Substitutions in a nanobody against ribonuclease P protein

The target is the ribonuclease P protein component from Bacillota: MTFIKGLRLNKEFAEVYNKGGSVVNRFLVLYYLPKDQEYTRVGFSVGKKFGNAVKRNRMKRILREICRLHMKQINKGFNCIIIARPRGAGENYQTIEKSFLKLADKARLLRKEMLDCEIPSDSGDPVLS

The starting nanobody, numbered sequentially along its chain, is: QVQLVESGGGLVQAGGSLRLSCAASGYTDDIPVMGWFRQAPGKEREGVAAMFIFADITLYADSVKGRFTISRDKGKNTVYLQMDSLKPEDTATYYCAAKAITEGYRLERHWGQGTQVTVSS

The predicted pose of the binder on its target:
């Protein structure tokens, strides 16, 4: 089964930034890099300009939950960085979710297949990074 | 429209230091990332350092880590590259680079004119 993992290393961030594509909308910046792998890794960042620690941590939790809930709709084989713009401070979950889905579609990261079509995979377990 | 102006290059002896600066103007929205690339004669342009302003992330090329420090002025889109313990291999034209958000929510990379750094042995 396909699995989304955290993107953790500065070197991995640098690779996505240096070699990958980027899209932006009102609330989010998304950097993405195709990789020859059977999973997608996602890193989140909310910097000091966004607000205080409470606001930053809330936005990180929102972004993680959005990715968790939509993991089946996200294409395999990418390393991604999602960065919250300061103008997104104070926005609710639903607004950020819509922003994320529109931005991911703009980057062509969304699958169009139904979730019930996932069964054909012969490898049932996540591939480790 | 977006303009990046570098300064601070010059000739220095090996082991010496230089400080480069880059000021951005003409942008209509934010500049999510600013940094430095360099290009030596006959070589490809390579990333040196970058600073993400919406993320608490600073990146360095392995060849300069521990010797170079990127920083920025508070409240301005001016970034600096402090270059210490310089080596002849650091000789290159140094370019300021920025990804700026332009009209229509496009994220585009812009380049400065470049400033020469020459490190003599």
């Amino acid at each position: 089964m396909t699995f989304i993992k955290g993107l953790r290393l500065n070197k991995e961030f640098a690779e996505v930034y240096n070699k990958g594509g980027s899209v932006v909308n009102r609330f989010l910046v998304l950097y993405y890099l195709p990789k020859d792998q059977e999973y997608t890794r996602v890193g989140f960042s909310v910097g000091k300009k966004f607000g205080n620690a409470v606001k930053r941590n809330r936005m990180k939790r929102i972004l993680r939950e959005i990715c968790r809930l939509h993991m089946k709709q996200i294409n395999k084989g990418f390393n991604c960085i999602i960065i919250a713009r300061p103008r997104g401070a104070g926005e609710n979950y639903q607004t950020i979710e819509k922003s994320f889905l529109k931005l991911a579609d703009k980057a062509r990261l969304l699958r169009k297949e139904m979730l019930d079509c996932e069964i054909p995979s012969d490898s049932g377990d996540p591939v480790l990074s | 429209q977006v303009q990046l102006v570098e300064s601070g290059g010059g000739l220095v002896q090996a082991g010496g230091s230089l400080r480069l600066s880059c000021a951005a103007s003409g942008y209509t929205d934010d500049i999510p990332v600013m940094g430095w690339f360099r290009q030596a004669p006959g070589k490809e342009r390579e990333g040196v350092a970058a600073m993400f302003i919406f993320a608490d992330i600073t990146l360095y090329a392995d060849s300069v880590k521990g010797r170079f420090t990127i920083s920025r002025d508070k409240g301005k889109n001016t970034v600096y590259l402090q270059m210490d313990s310089l080596k002849p291999e650091d000789t290159a034209t140094y370019y300021c680079a920025a990804k700026a958000i332009t009209e229509g929510y496009r994220l585009e990379r812009h380049w400065g004119q470049g400033t020469q750094v020459t490190v003599s042995s």

All structures and binding effects described here are computed, not measured, and would need checking in the laboratory.

1. How does the nanobody fare with I57->D + Y105->F? Result: It ranks far worse than the parent sequence, with no reliable pose. In the parent, I57 in CDR2 packs against target F13, while Y105 in CDR3 lies along the target's V24, N25 and R26. A carboxylate probably makes a poor partner for the F13 ring, but this variant cannot separate the two substitutions.

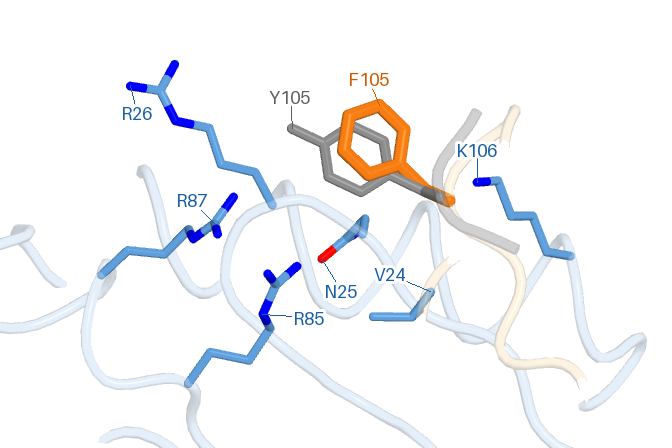
Y105->F is shown near target V24, N25 and R26, with the old side chain gray, the new one orange and target residues blue. Dashes in these pictures mark polar contacts in a single prediction; the text goes by what most predictions agree on, which may be fewer bonds.

2. What does I53->L in CDR2 do to the starting nanobody? Result: The variant comes out far behind in the prediction and has no dependable binding pose. I53 only grazes target K49, and leucine is similar in size and chemistry, so the contacts do not explain a loss this large.

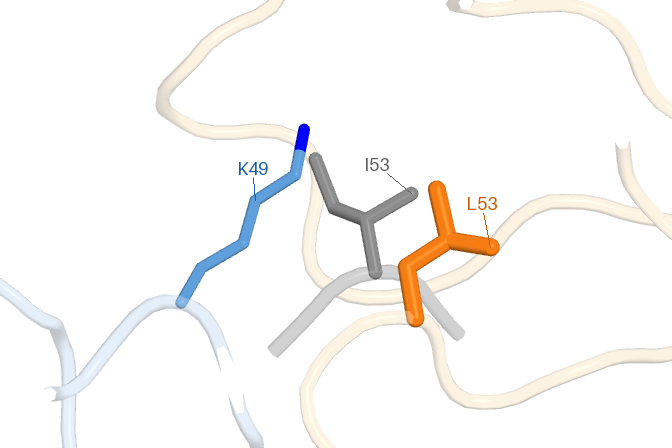
I53->L is shown with target K49.

3. What is the effect of K99->E + R109->I, both in CDR3? Result: The pair is predicted to improve binding and becomes the parent sequence. K99 packs against target Y17, whereas E99 hydrogen-bonds to it. R109 gives up its own hydrogen bond to Y17, and I109 finds no lasting contact. Elsewhere, binder A55 gains a backbone hydrogen bond to target S45, while binder D29 loses its salt bridges to target R85 and R87, and binder L107 stops packing on target S22. Shedding positive charge may suit this basic target, though neither substitution can be credited alone.

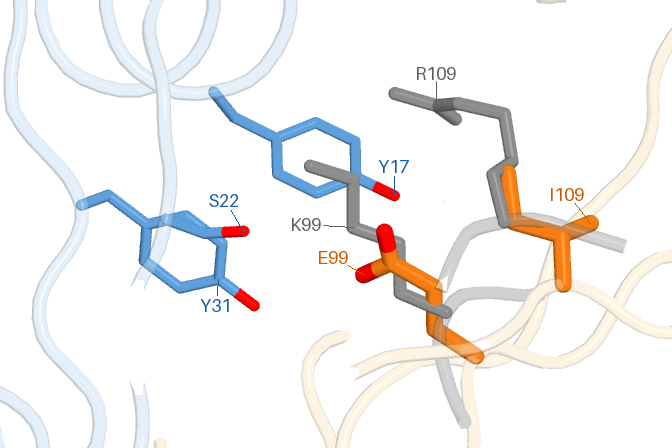
K99->E + R109->I is shown with target Y17, S22 and Y31.

4. How does F54->W in CDR2 compare with the new parent? Result: It ranks about the same and is not adopted. Both rings pack against the target's R85 and P86, and both residues make a main-chain hydrogen bond with target G47. Tryptophan also reaches target V29, so the site seems to accept a larger aromatic without rewarding it.

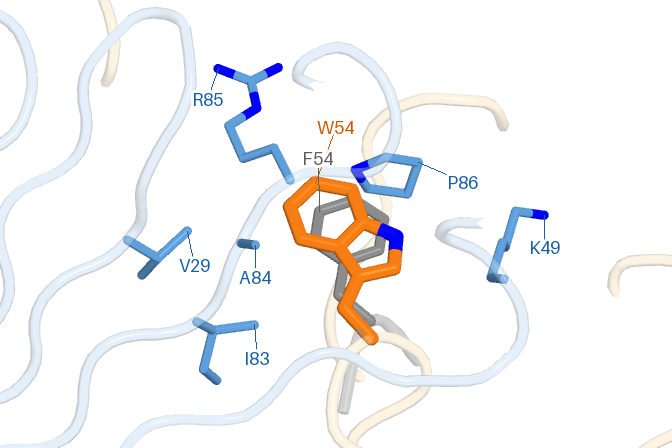
F54->W is shown with target V29, R85 and P86.

5. What follows from D30->Y + L107->I? Result: The variant ranks much lower, and no convincing complex is modelled. In the parent, D30 in CDR1 forms a salt bridge with target R85, while L107 in CDR3 only brushes the target's S22, V24, V29 and Y31. Tyrosine cannot supply the charge pair, a plausible cost, although the altered branching at 107 may also matter.

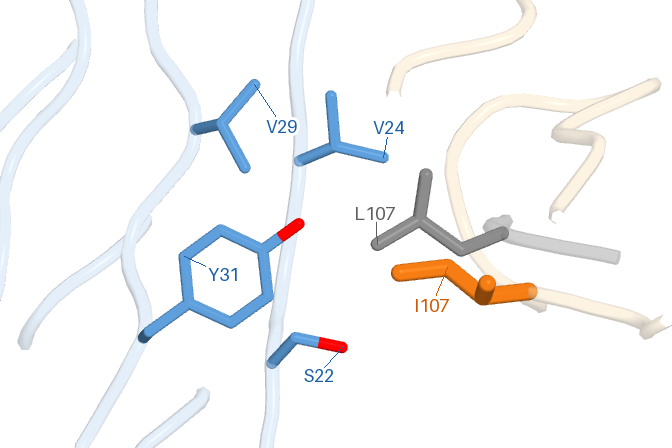
L107->I is shown with target S22, V24, V29 and Y31.

6. Where does F52->Y + Y105->K place the design? Result: It falls far behind in the prediction, without a trustworthy pose. The parent's F52, in CDR2, sits among the target's F13, Y17 and Y31, where an added hydroxyl may not fit. Lysine at 105 would replace a ring with a positive charge near target R26. Either could be responsible.

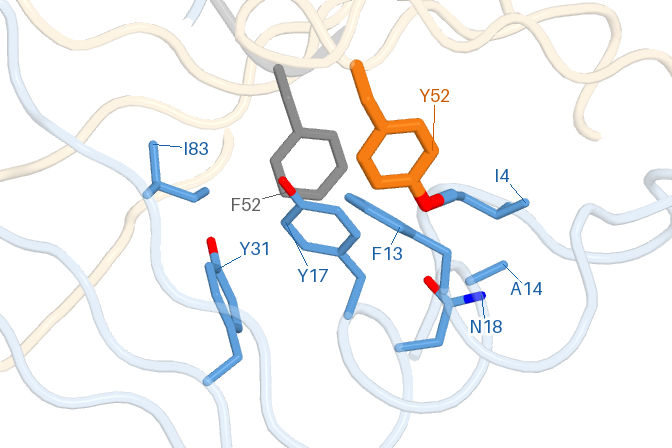
F52->Y is shown with target F13, Y17 and Y31.

7. What happens with Y105->F alone? Result: The ranking is essentially unchanged, and the parent stays. Phenylalanine covers target V24, N25 and R26 just as tyrosine does, so the hydroxyl appears dispensable. This points toward I57->D as the problem in variant 1, although that variant had a different parent.

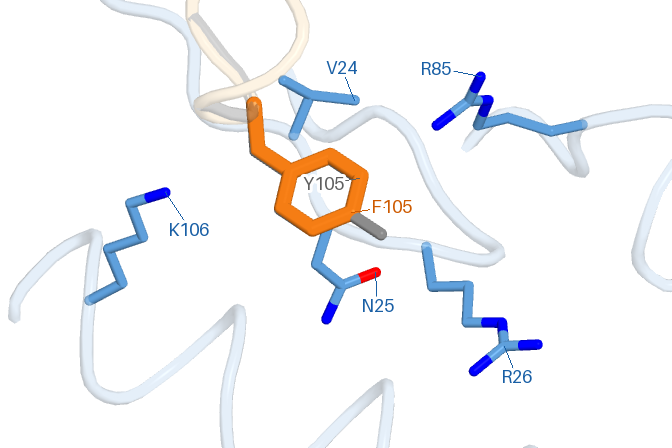
Y105->F is shown with target V24, N25 and R26.

8. How does A50->M + I53->F, both in CDR2, perform? Result: The variant comes out ahead in the prediction, and both substitutions are carried forward. A50 has no stable contact in the parent, whereas the longer methionine just reaches target Y17. F53 packs against target K49, which isoleucine only skims. Binder D29 regains its salt bridges to target R85 and R87, though binder A55 leaves target I83 and framework R72 comes near the like-charged target K49. The larger side chains may fill gaps, but their separate contributions are unknown.

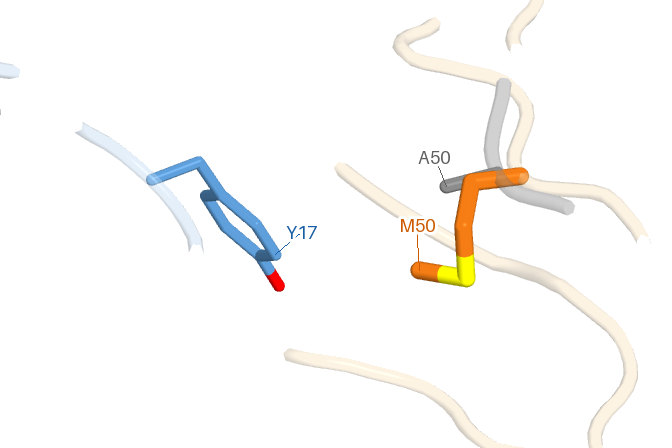
A50->M is shown with target Y17.

9. What does F52->H do in this background? Result: It is predicted to boost binding and gives the next parent sequence. F52 packs against target F13 and Y17. H52 keeps F13, trades Y17 for Y31 and I83, and hydrogen-bonds to Y31. Binder M50 now packs properly on Y17, and binder A55 returns to I83. This lone substitution suggests that the site favors a compact ring able to hydrogen-bond with the target tyrosine.

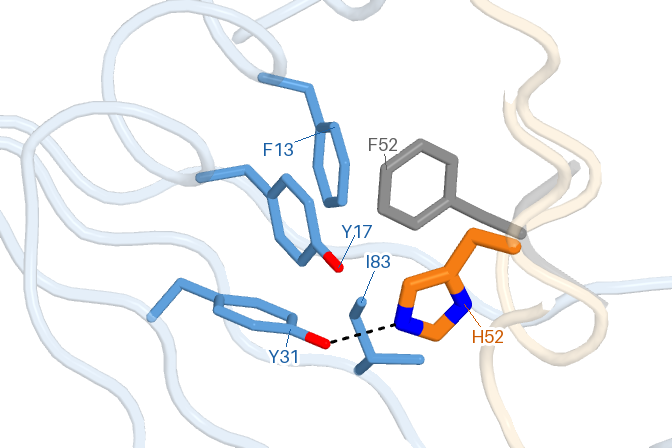
F52->H is shown with target F13, Y17, Y31 and I83.

10. How is I57->L + I101->K ranked? Result: It ranks far below the parent. Residue 57 moves from target F13 to Y17, and residue 101 in CDR3 keeps target V24 but loses R85, which might repel a lysine. Binder H52 also leaves F13, and the hydrogen bonds from binder A55 to target S45 and binder E99 to target Y17 disappear. New contacts, including a salt bridge from binder D30 to target R87 and a main-chain bond from binder Y105 to V24, evidently do not compensate.

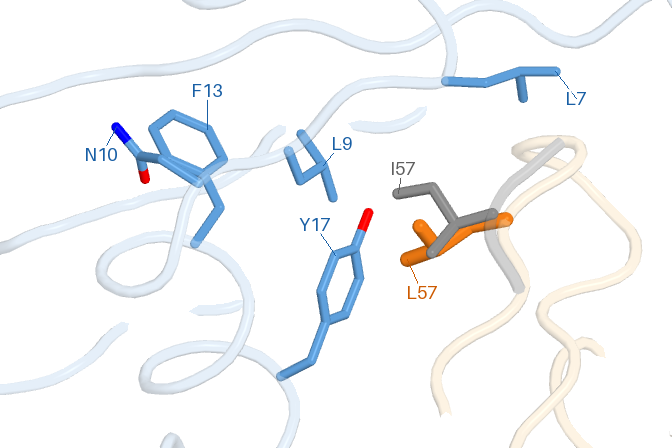
I57->L is shown with target N10, F13 and Y17.

11. What is the outcome of M50->A + Y105->P? Result: The pair is predicted to impair binding severely. Alanine loses methionine's packing on target Y17. Proline makes a main-chain hydrogen bond with target V24, but gives up tyrosine's packing along V24, N25 and R26 and its backbone bond with target K106. Binder L59 shifts from target N10 to Y17, and binder L107 from V24 to target Y31. Both substitutions strip away packing, so both may contribute.

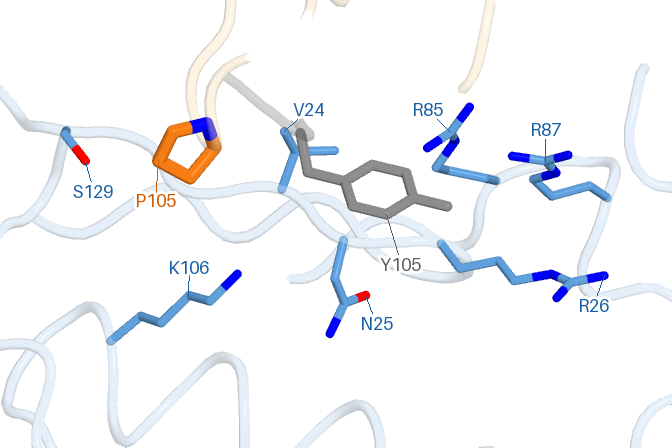
Y105->P is shown with target V24, N25, R26 and K106.

12. How does D30->E + D56->Y measure up? Result: This variant ranks much worse. E30 preserves the salt bridge to target R85. In CDR2, D56 packs against target G47 and K48 and hydrogen-bonds to the K48 backbone, whereas Y56 retains only the packing on K48. Losing a small hydrogen-bond acceptor beside this basic stretch is the likelier cause, though the longer side chain at 30 is not cleared.

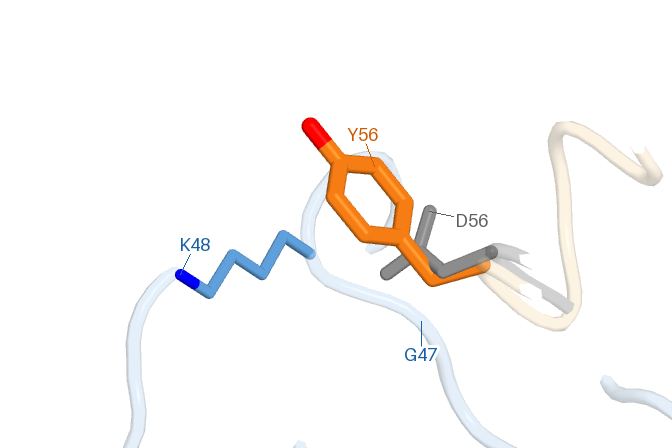
D56->Y is shown with target G47 and K48.

13. What does L59->F + L107->V bring? Result: It is predicted to diminish binding sharply. L59 in CDR2 rests on a target helix at N10, F13 and A14. Phenylalanine keeps A14 and touches Y17, but loses N10 and F13. V107 still packs on target V24, as leucine does. The visible disruption is at 59, where a rigid ring may fit the helix poorly, but neither substitution is tested alone.

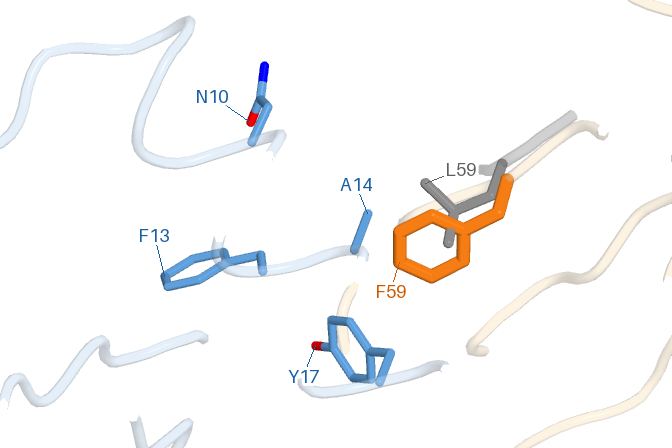
L59->F is shown with target N10, F13, A14 and Y17.

14. How does I57->V compare with the parent? Result: The two come out about level in the prediction, so I57 stays. Valine, branched near the backbone like isoleucine, keeps the packing on target F13. Binder A55 gains contact with F13, while binder L59 loses target N10. The extra carbon of isoleucine seems unnecessary.

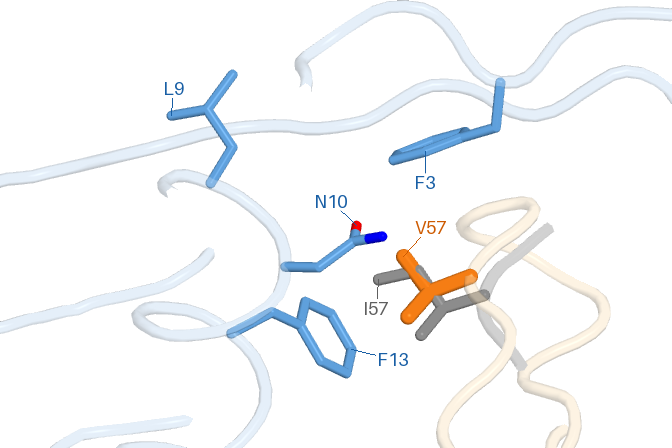
I57->V is shown with target L9, N10 and F13.

15. What comes of I57->L + Y105->D? Result: The variant ranks far lower. L57 leaves target F13 and merely grazes N10. D105 keeps target V24 and N25 but loses R26 and the backbone bond with K106, despite a charge that might be expected to suit those basic residues. Leucine abandons F13 in variant 10 too, suggesting that branching matters at 57, though both cases involve a second substitution.

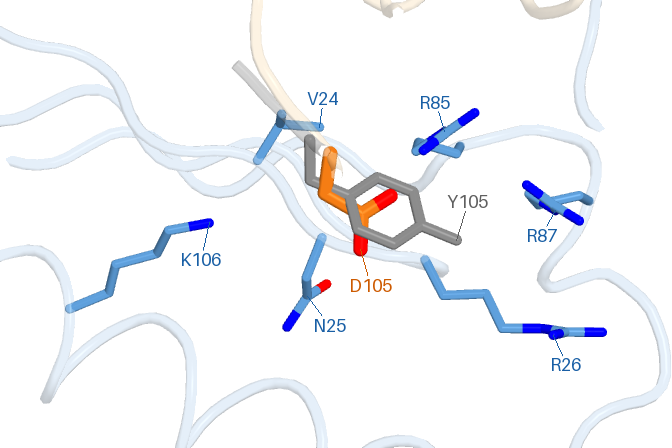
Y105->D is shown with target V24, N25, R26 and K106.

The best design is variant 9, which carries A50->M + F52->H + I53->F + K99->E + R109->I. It ranks far higher than the starting nanobody, and its interface is predicted with confidence.

Its sequence is: QVQLVESGGGLVQAGGSLRLSCAASGYTDDIPVMGWFRQAPGKEREGVAMMHFFADITLYADSVKGRFTISRDKGKNTVYLQMDSLKPEDTATYYCAAEAITEGYRLEIHWGQGTQVTVSS

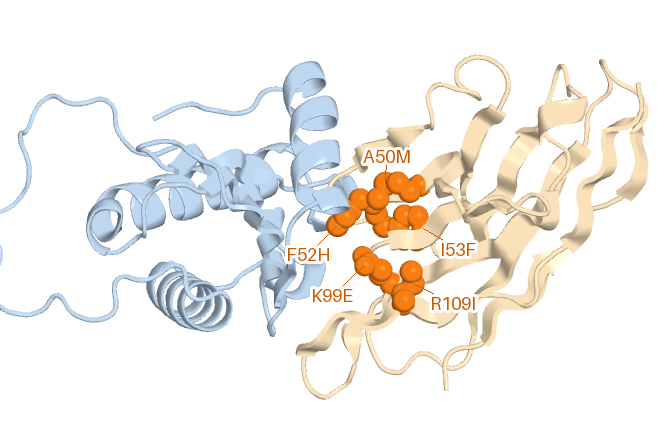
The final complex is shown with the target pale blue, the binder pale orange and the side chains that differ from the start as orange spheres.

The predictions favor a binder that covers the target's aromatic patch of F13, Y17 and Y31 with closely fitted side chains. Histidine at binder position 52 has the clearest support, combining packing with a hydrogen bond to Y31. Isoleucine or valine at 57 and leucine at 59 cover F13. M50 and E99 engage Y17, although each arrives with a partner, F53 and I109 respectively, that has no steady target contact in the final model.

Around this patch, the models favor aromatic rings and well-placed acids. Phenylalanine or tryptophan serves at binder 54, against target R85 and P86, and tyrosine or phenylalanine at 105, along target V24 to R26. Binder D29 and D30 pair with the target's R85, D29 also with R87, and D56 bonds to the backbone of target K48. Binder I101 and L107 add nonpolar contact with V24.

The predictions argue against leucine at 53, the only substitution that ranks far worse on its own. More tentatively, because the evidence comes from pairs, they disfavor leucine or aspartate at 57, tyrosine at 30, 52 or 56, phenylalanine at 59, lysine at 101 and loss of the aromatic ring at 105. Although the target is basic, adding negative charge at the expense of packing is not favored.